# DUF2493 domain-containing protein: a minibinder design run in questions and answers

The target is a DUF2493 domain-containing protein from Synechococcales.

Target sequence: MIVTSGGRDLAWKPAVVEAAIKEAAGGQAVLQLLHGGARGADSLVDRAARRLGWPVVAVSAEWDRYRQAAGPIRNRKMLEAAVMAAAAVEGDVLVLGFPGGAGTRDCLRYAQLLRRSGKSVRVERLH

Starting binder sequence: SSEKRRRRIIEVIEKLKKIKPFLEREIEELKKNGSEESEKMEEEFEYELDTVELVIQILEKLL

Predicted starting complex, target first:
């Protein structure tokens, strides 16, 4: 399982994003990639993963329900669901952080908390 | 094996689907109460239900 996070203003070339997620997979089978369904990094990753033939799930924030807390709530839900699904198939989760703002930092912080708690999670930051 | 993994996925999905009606009933009962404490508890159960639904969605795409 791969979970990605990154900025809404990420302007990397599509080929660079595709190469980055392919390299991060390291030749391992990618059962599924999850992202936040936003503009920027999420849109670039969605396109790249589909070009690689990877199954993709977008997990959008519920702005109308949670307002400004919608992003952090979605990130935690997405990470928790990925960990639960990976455990069911004896797999692991790679959390891949693209350049981004506070929302990306919060997502990666929660991923590190899951890793420290003993979950099968790895966290990588891209620069 | 691929067949063993598929059977595990189906089993987990079936267990999660049994949890959904329980969470839905708890949410419905809390909505009837209407207190501030019930609203907070309702939000926690709705978060849990949403998470369960997302896990099912993820697992079903693997079948």

Every structure and every change in binding described here comes from a computational model; none of it was observed in an experiment.

**Round 1.** Q: Does the R8K variant, changed on the binder's helix 1, hold on to the target more tightly?

A: Seemingly not; its predicted grip stays similar, and the best design so far remains the starting one. R8 packs against the target's E90 and forms a salt bridge with it. K8 keeps the positive charge but loses that contact and only brushes the target's A88. Since the prediction hardly moves, this surface charge pair probably contributes little.

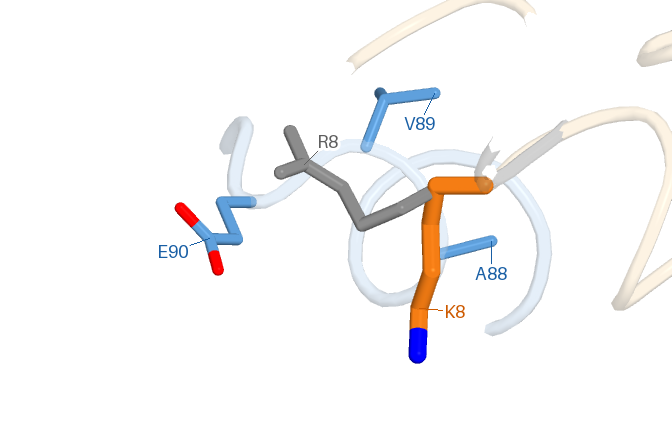
Close-up of R8K, with the old side chain in gray, the new one in orange and the target's A88, V89 and E90 in blue. Only one of the repeated predictions is pictured each time, with dashes for its possible hydrogen bonds; only those that persist from model to model count as bonds in the text.

**Round 2.** Q: Does R5H + R8F + E46K undermine what the best design so far already does well against the target?

A: Yes, the model expects weaker binding, so none of the three is kept. On helix 1, H5 still packs on the target's V89, while F8 trades the salt bridge with E90 for contact with A88, and nearby V12 loses its own hold on A88. On helix 2, E46 pairs with the target's positive R65; K46 sits against it with a like charge. That repulsion may be part of the cost, but the changes came together and cannot be separated.

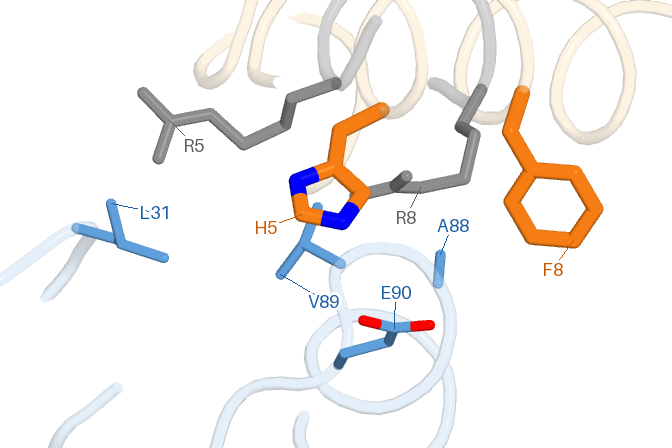
Close-up of R5H and R8F, with the target's L31, A88, V89 and E90.

**Round 3.** Q: T51V, in the middle of helix 2: good idea or bad idea for binding?

A: Good idea; predicted affinity rises, and V51 is carried forward. T51 only grazes the target's K77, A81 and M84. V51 settles against K77 and A81. The two side chains are close in size, so the likely gain is swapping a polar hydroxyl for a nonpolar methyl beside a largely nonpolar patch. Elsewhere, R8 also gains contact with A88, and E46 keeps its salt bridge with R65 but packs on it less.

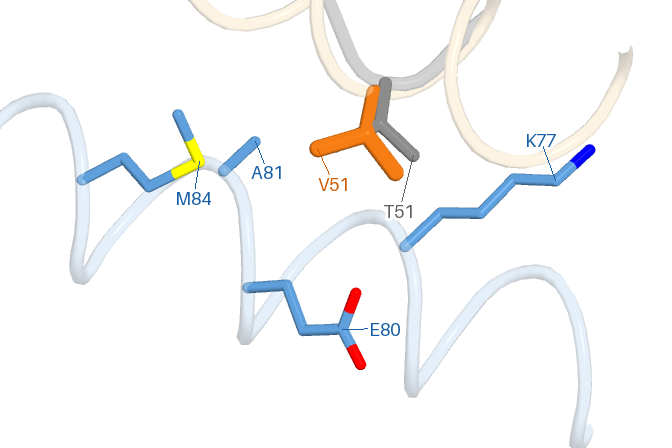
Close-up of T51V, with the target's K77, E80, A81 and M84.

**Round 4.** Q: Does the D50F + I58L + L62P variant, with all three changes on helix 2, hold on to the target more tightly?

A: Seemingly not; its predicted grip loosens greatly, and the best design so far is unchanged. D50 makes salt bridges with the target's R65 and K77; F50 packs on V59 and K77 instead. L58 keeps most of I58's contacts but no longer reaches M1, and P62 only skims L31 and Q32, where L62 packed. Losing a negative charge that faces two positive ones is a plausible part of the damage, though the trio can't be untangled.

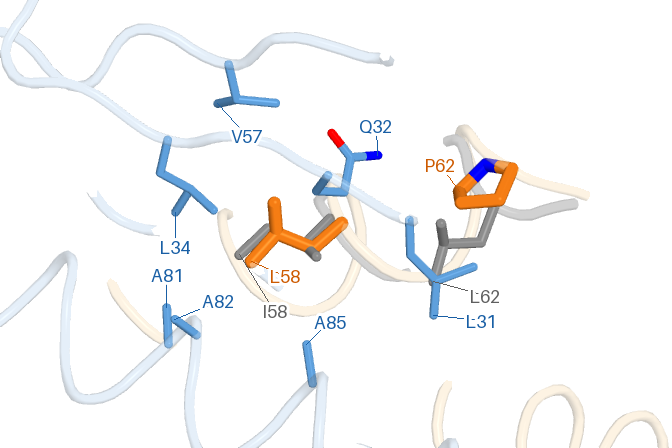
Close-up of I58L and L62P, with the target's L31, Q32, L34, V57, A81, A82 and A85.

**Round 5.** Q: Does I9F + Y47N + V55I undermine what the best design so far already does well against the target?

A: Yes, and by a large margin in the model, so all three are dropped. On helix 1, F9 still packs on the target's V89, but its neighbors R5 and R8 lose contacts with V89 and A88, and L59 lets go of A88. On helix 2, N47 gives up I73 and E80, keeping K77 and adding hydrogen bonds to Y66 and K77. I55 touches the same residues as V55. The bulkier F9 may be disturbing its surroundings, but no single change can be blamed.

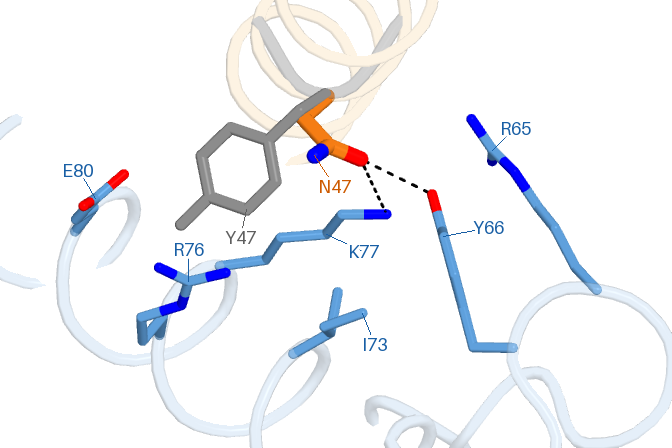
Close-up of Y47N, with the target's R65, Y66, I73, R76, K77 and E80.

**Round 6.** Q: Y47Q, on helix 2: good idea or bad idea for binding?

A: Neither, really. Predicted binding holds steady, and Y47 stays. The tyrosine packs on the target's I73, K77 and E80 and hydrogen-bonds to E80; Q47 keeps only K77. Meanwhile the binder's E43 gains a salt bridge with R65 and a hydrogen bond to Y66, which may offset the loss.

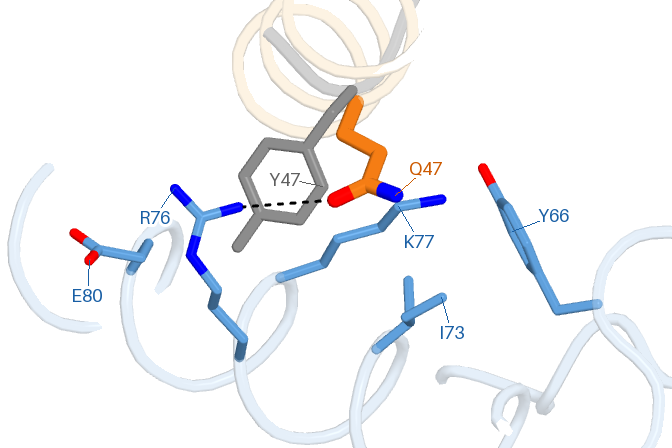
Close-up of Y47Q, with the target's Y66, I73, R76, K77 and E80.

**Round 7.** Q: Does the L54D variant, changed on helix 2, hold on to the target more tightly?

A: Seemingly not; the model has its grip loosening severely, and L54 stays. The leucine packs on the target's V59 and A81, and D54 hardly meets either. This change was made alone, so the loss belongs to it. The likely reason is that a charged side chain gains nothing from nonpolar neighbors and pays to leave water.

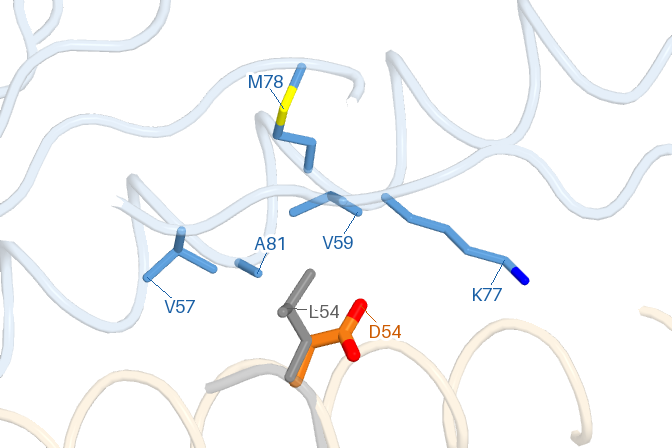
Close-up of L54D, with the target's V57, V59, K77, M78 and A81.

**Round 8.** Q: Does R8K + E46L + V55I undermine what the best design so far already does well against the target?

A: No, it keeps pace in the prediction, but it isn't adopted. K8 loses the salt bridge with the target's E90. L46 swaps its salt bridge with R65 for simple packing, while the binder's E43 forms a new one with R65. I55 covers the same A81, M84 and A85 as V55, and L59 loses A88. E43 may be standing in for the lost charge at 46.

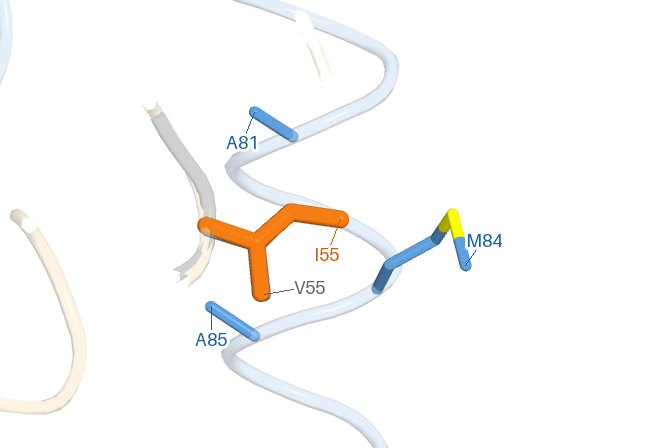
Close-up of V55I, with the target's A81, M84 and A85.

**Round 9.** Q: K61V, near the end of helix 2: good idea or bad idea for binding?

A: Neither, really. The model sees no meaningful difference, and K61 stays. The lysine packs on the target's V57, while V61 rests on Q32 instead. One modest contact replaces another, which probably explains the flat result.

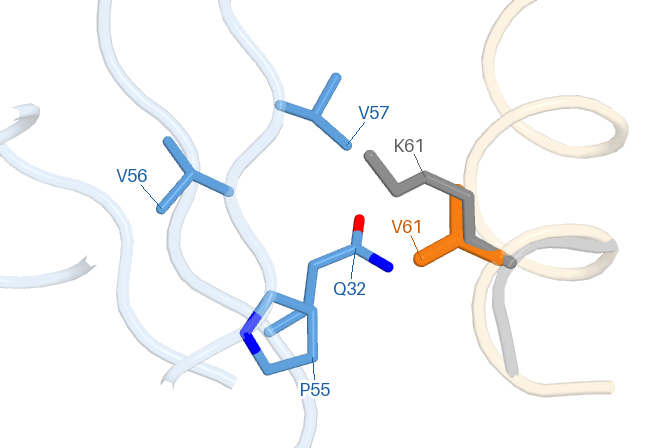
Close-up of K61V, with the target's Q32, P55, V56 and V57.

**Round 10.** Q: Does the R8K + I9A + Y47F variant hold on to the target more tightly?

A: Seemingly yes; predicted binding improves, and K8, A9 and F47 join V51 in the best design so far. On helix 1, K8 now keeps the salt bridge with the target's E90, while A9 only grazes V89, where I9 packed. On helix 2, F47 loses the hydrogen bond to E80 and the contact with I73, but packs on R76, K77 and E80. R5, V51 and K61 also gain contacts with L31, E80 and Q32. Keeping the aromatic ring without its polar hydroxyl may help, but the gain belongs to the group.

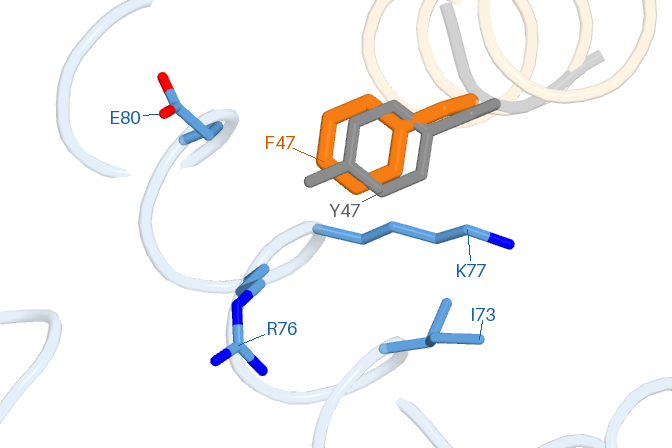
Close-up of Y47F, with the target's I73, R76, K77 and E80.

**Round 11.** Q: Does F47L + L54F + I58M, all on helix 2, undermine what the best design so far already does well against the target?

A: Yes, the predicted loss is large, and all three are discarded. L47 no longer reaches the target's E80. F54 spreads onto V57 and K77 as well as V59 and A81. M58 matches every contact of I58. Around them, D50 loses its salt bridge with K77, though E44 gains one with R76. The larger ring at 54 may crowd its surroundings, but the contacts don't settle which change does the harm.

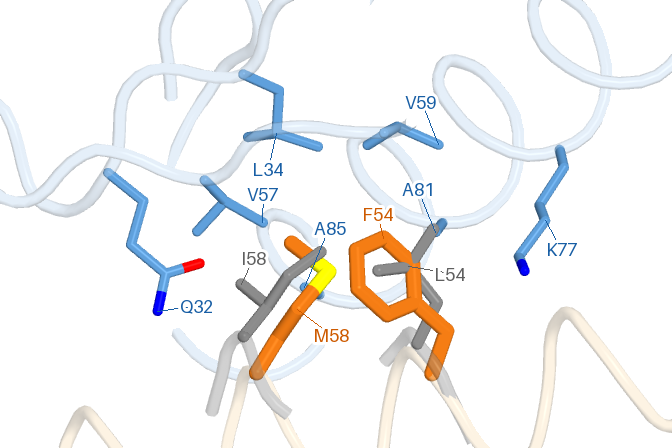
Close-up of L54F and I58M, with the target's Q32, L34, V57, V59, K77, A81 and A85.

**Round 12.** Q: K4E + K8R + I10R, all on helix 1: good idea or bad idea for binding?

A: Neither, really. Predicted binding holds steady, and the best design so far stands. K4 scarcely meets the target's E90 and E4 doesn't meet it at all; position 10 touches nothing before or after. R8 packs on E90 and keeps the salt bridge, as expected when one positive side chain replaces another.

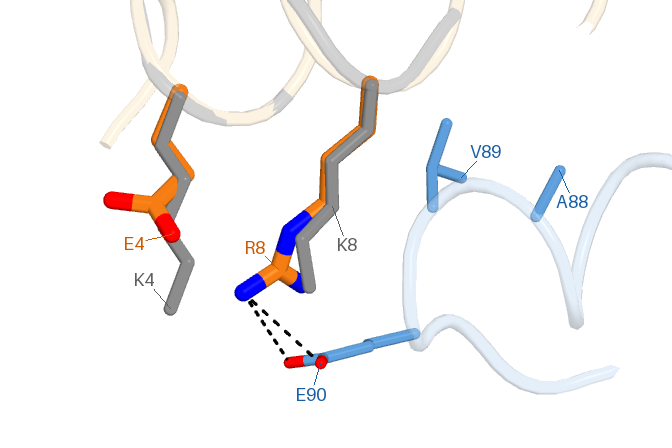
Close-up of K4E and K8R, with the target's A88, V89 and E90.

**Round 13.** Q: Does the E28Q variant, changed on helix 1, hold on to the target more tightly?

A: Seemingly not; its predicted grip stays similar, and E28 is retained. Neither side chain makes lasting contact with the target, so removing this negative charge probably has little to act on.

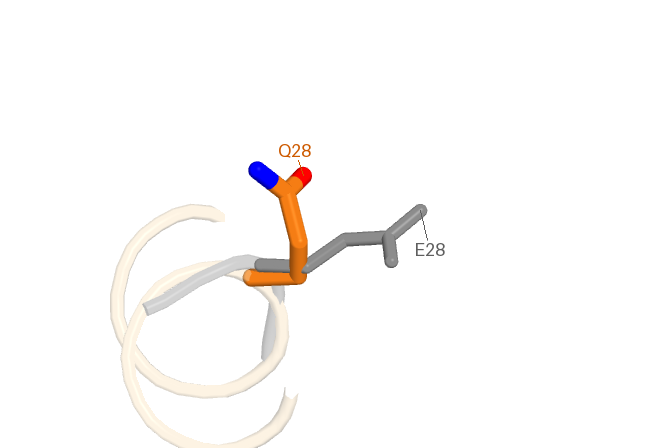
Close-up of E28Q, with no target residue close enough to be drawn.

**Round 14.** Q: Does K61N, on helix 2, undermine what the best design so far already does well against the target?

A: No, it keeps pace in the model, without replacing K61. The lysine packs on the target's Q32 and V57. N61 is shorter and loses V57, but keeps Q32 and adds a hydrogen bond to it. That polar contact may make up for the lost reach.

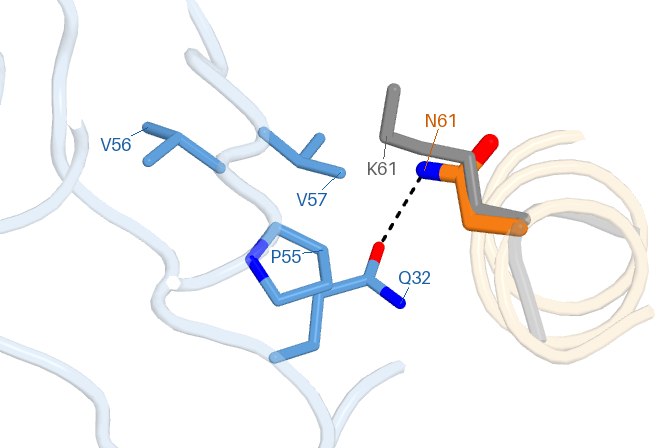
Close-up of K61N, with the target's Q32, P55, V56 and V57.

**Round 15.** Q: K20R, on helix 1: good idea or bad idea for binding?

A: Neither, really. The prediction stays level and K20 remains. The side chain is clear of the target either way, and its positive charge is unchanged, so a flat result is unsurprising.

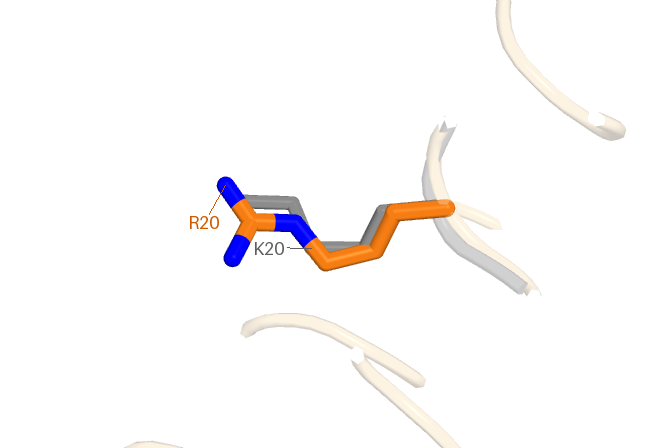
Close-up of K20R, with no target residue close enough to be drawn.

**Round 16.** Q: Does the I19V + K20R + E28Q variant, all on helix 1, hold on to the target more tightly?

A: Seemingly not; its grip is predicted to stay about the same, and nothing is carried forward. None of these positions meets the target before or after. Such changes could still matter through the binder's own folding, but no such effect shows here.

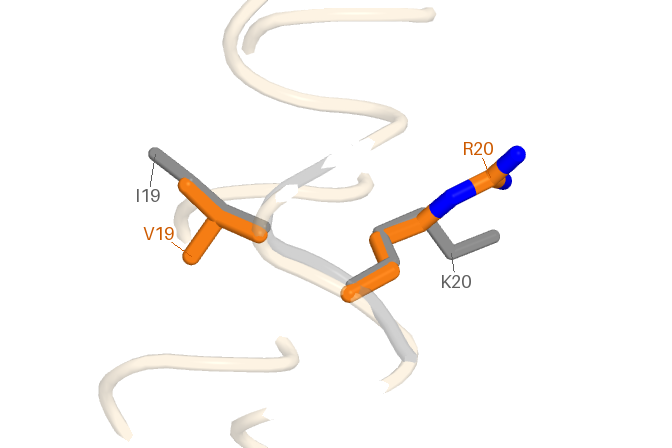
Close-up of I19V and K20R, with no target residue close enough to be drawn.

**Round 17.** Q: Does K8V + V55P + I58L undermine what the best design so far already does well against the target?

A: Yes, severely in the model, and the best design so far keeps its residues. The whole binder shifts on the target. V8 gives up the salt bridge with E90 for packing on L31 and V89. P55 barely meets A81 and A85, and L58 retains only V57, losing the backbone hydrogen bond to Q32. Proline fits poorly inside a helix, so V55P is a reasonable suspect, though not an isolated one.

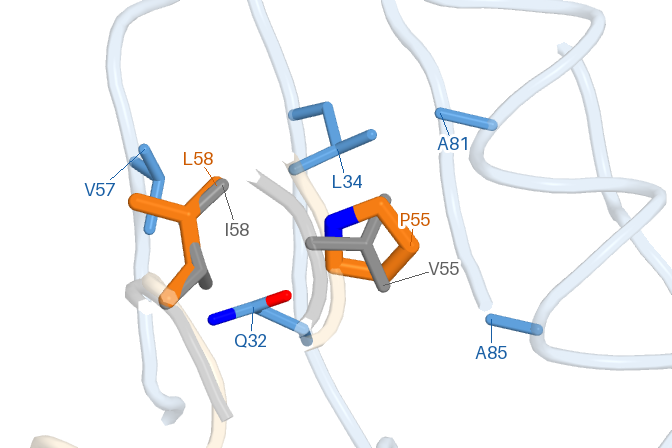
Close-up of V55P and I58L, the old binder laid onto the new pose, with the target's Q32, L34, V57, A81 and A85.

**Round 18.** Q: K8R + E44I + V55A: good idea or bad idea for binding?

A: Neither, really. Predicted binding holds steady, and no change is adopted. On helix 1, R8 still packs on the target's E90 and hydrogen-bonds to the backbone of A88. On helix 2, position 44 stays clear of the target, and the smaller A55 loses A85 but keeps A81 and M84. L16 gains contact with M84, which may help cover the missing bulk.

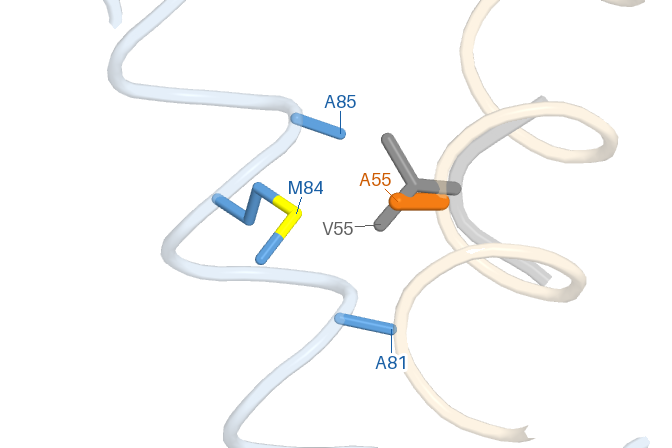
Close-up of V55A, with the target's A81, M84 and A85.

The best design overall is the one reached in round 10, carrying R8K, I9A, Y47F and T51V. Its binding is predicted to be far better than the starting design's.

Final binder sequence: SSEKRRRKAIEVIEKLKKIKPFLEREIEELKKNGSEESEKMEEEFEFELDVVELVIQILEKLL

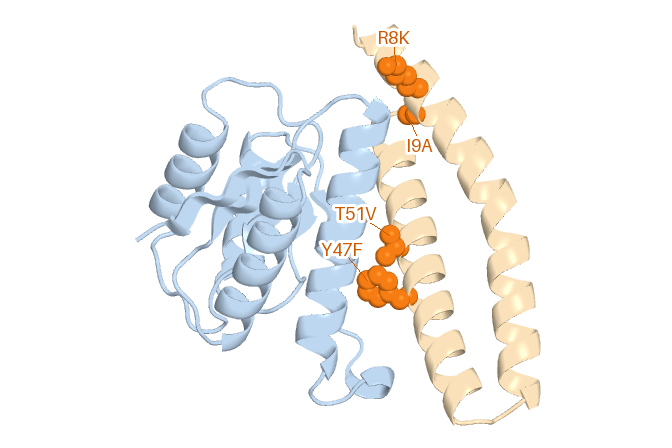
The whole final complex, with the target in pale blue, the binder in pale orange and the side chains that differ from the start as orange spheres.

**What this target wants from a binder**

The predictions favor a helix 2 that lays a nonpolar stripe across the target. Position 54 is the clearest case: leucine suits V59 and A81, and aspartate alone is very costly. Phenylalanine there also appears in a failing group. Position 51 favors valine over threonine, again from a change made alone. At 58, isoleucine touches M1, Q32, L34, A81 and A85; leucine and methionine appear only in groups that fare far worse, so keeping isoleucine is prudent rather than proven. Position 55 seems more forgiving, since isoleucine and alanine each appear in a group that holds level.

Around that stripe, charge should complement the target. D50 faces R65 and K77, and E46 faces R65, so negative side chains look sensible there, although leucine at 46 is tolerated in one group. Position 8, near E90, accepts lysine or arginine; phenylalanine and valine appear there only in losing groups. At 47, phenylalanine belongs to the winning group, yet glutamine alone matches tyrosine, so an aromatic ring is favored but not shown to be essential.

Position 61 is permissive, and positions 19, 20 and 28, away from the target, offer little leverage. What to avoid most is a charge at 54. Proline within helix 2 is also a poor bet: both groups containing it fare far worse, though neither isolates it.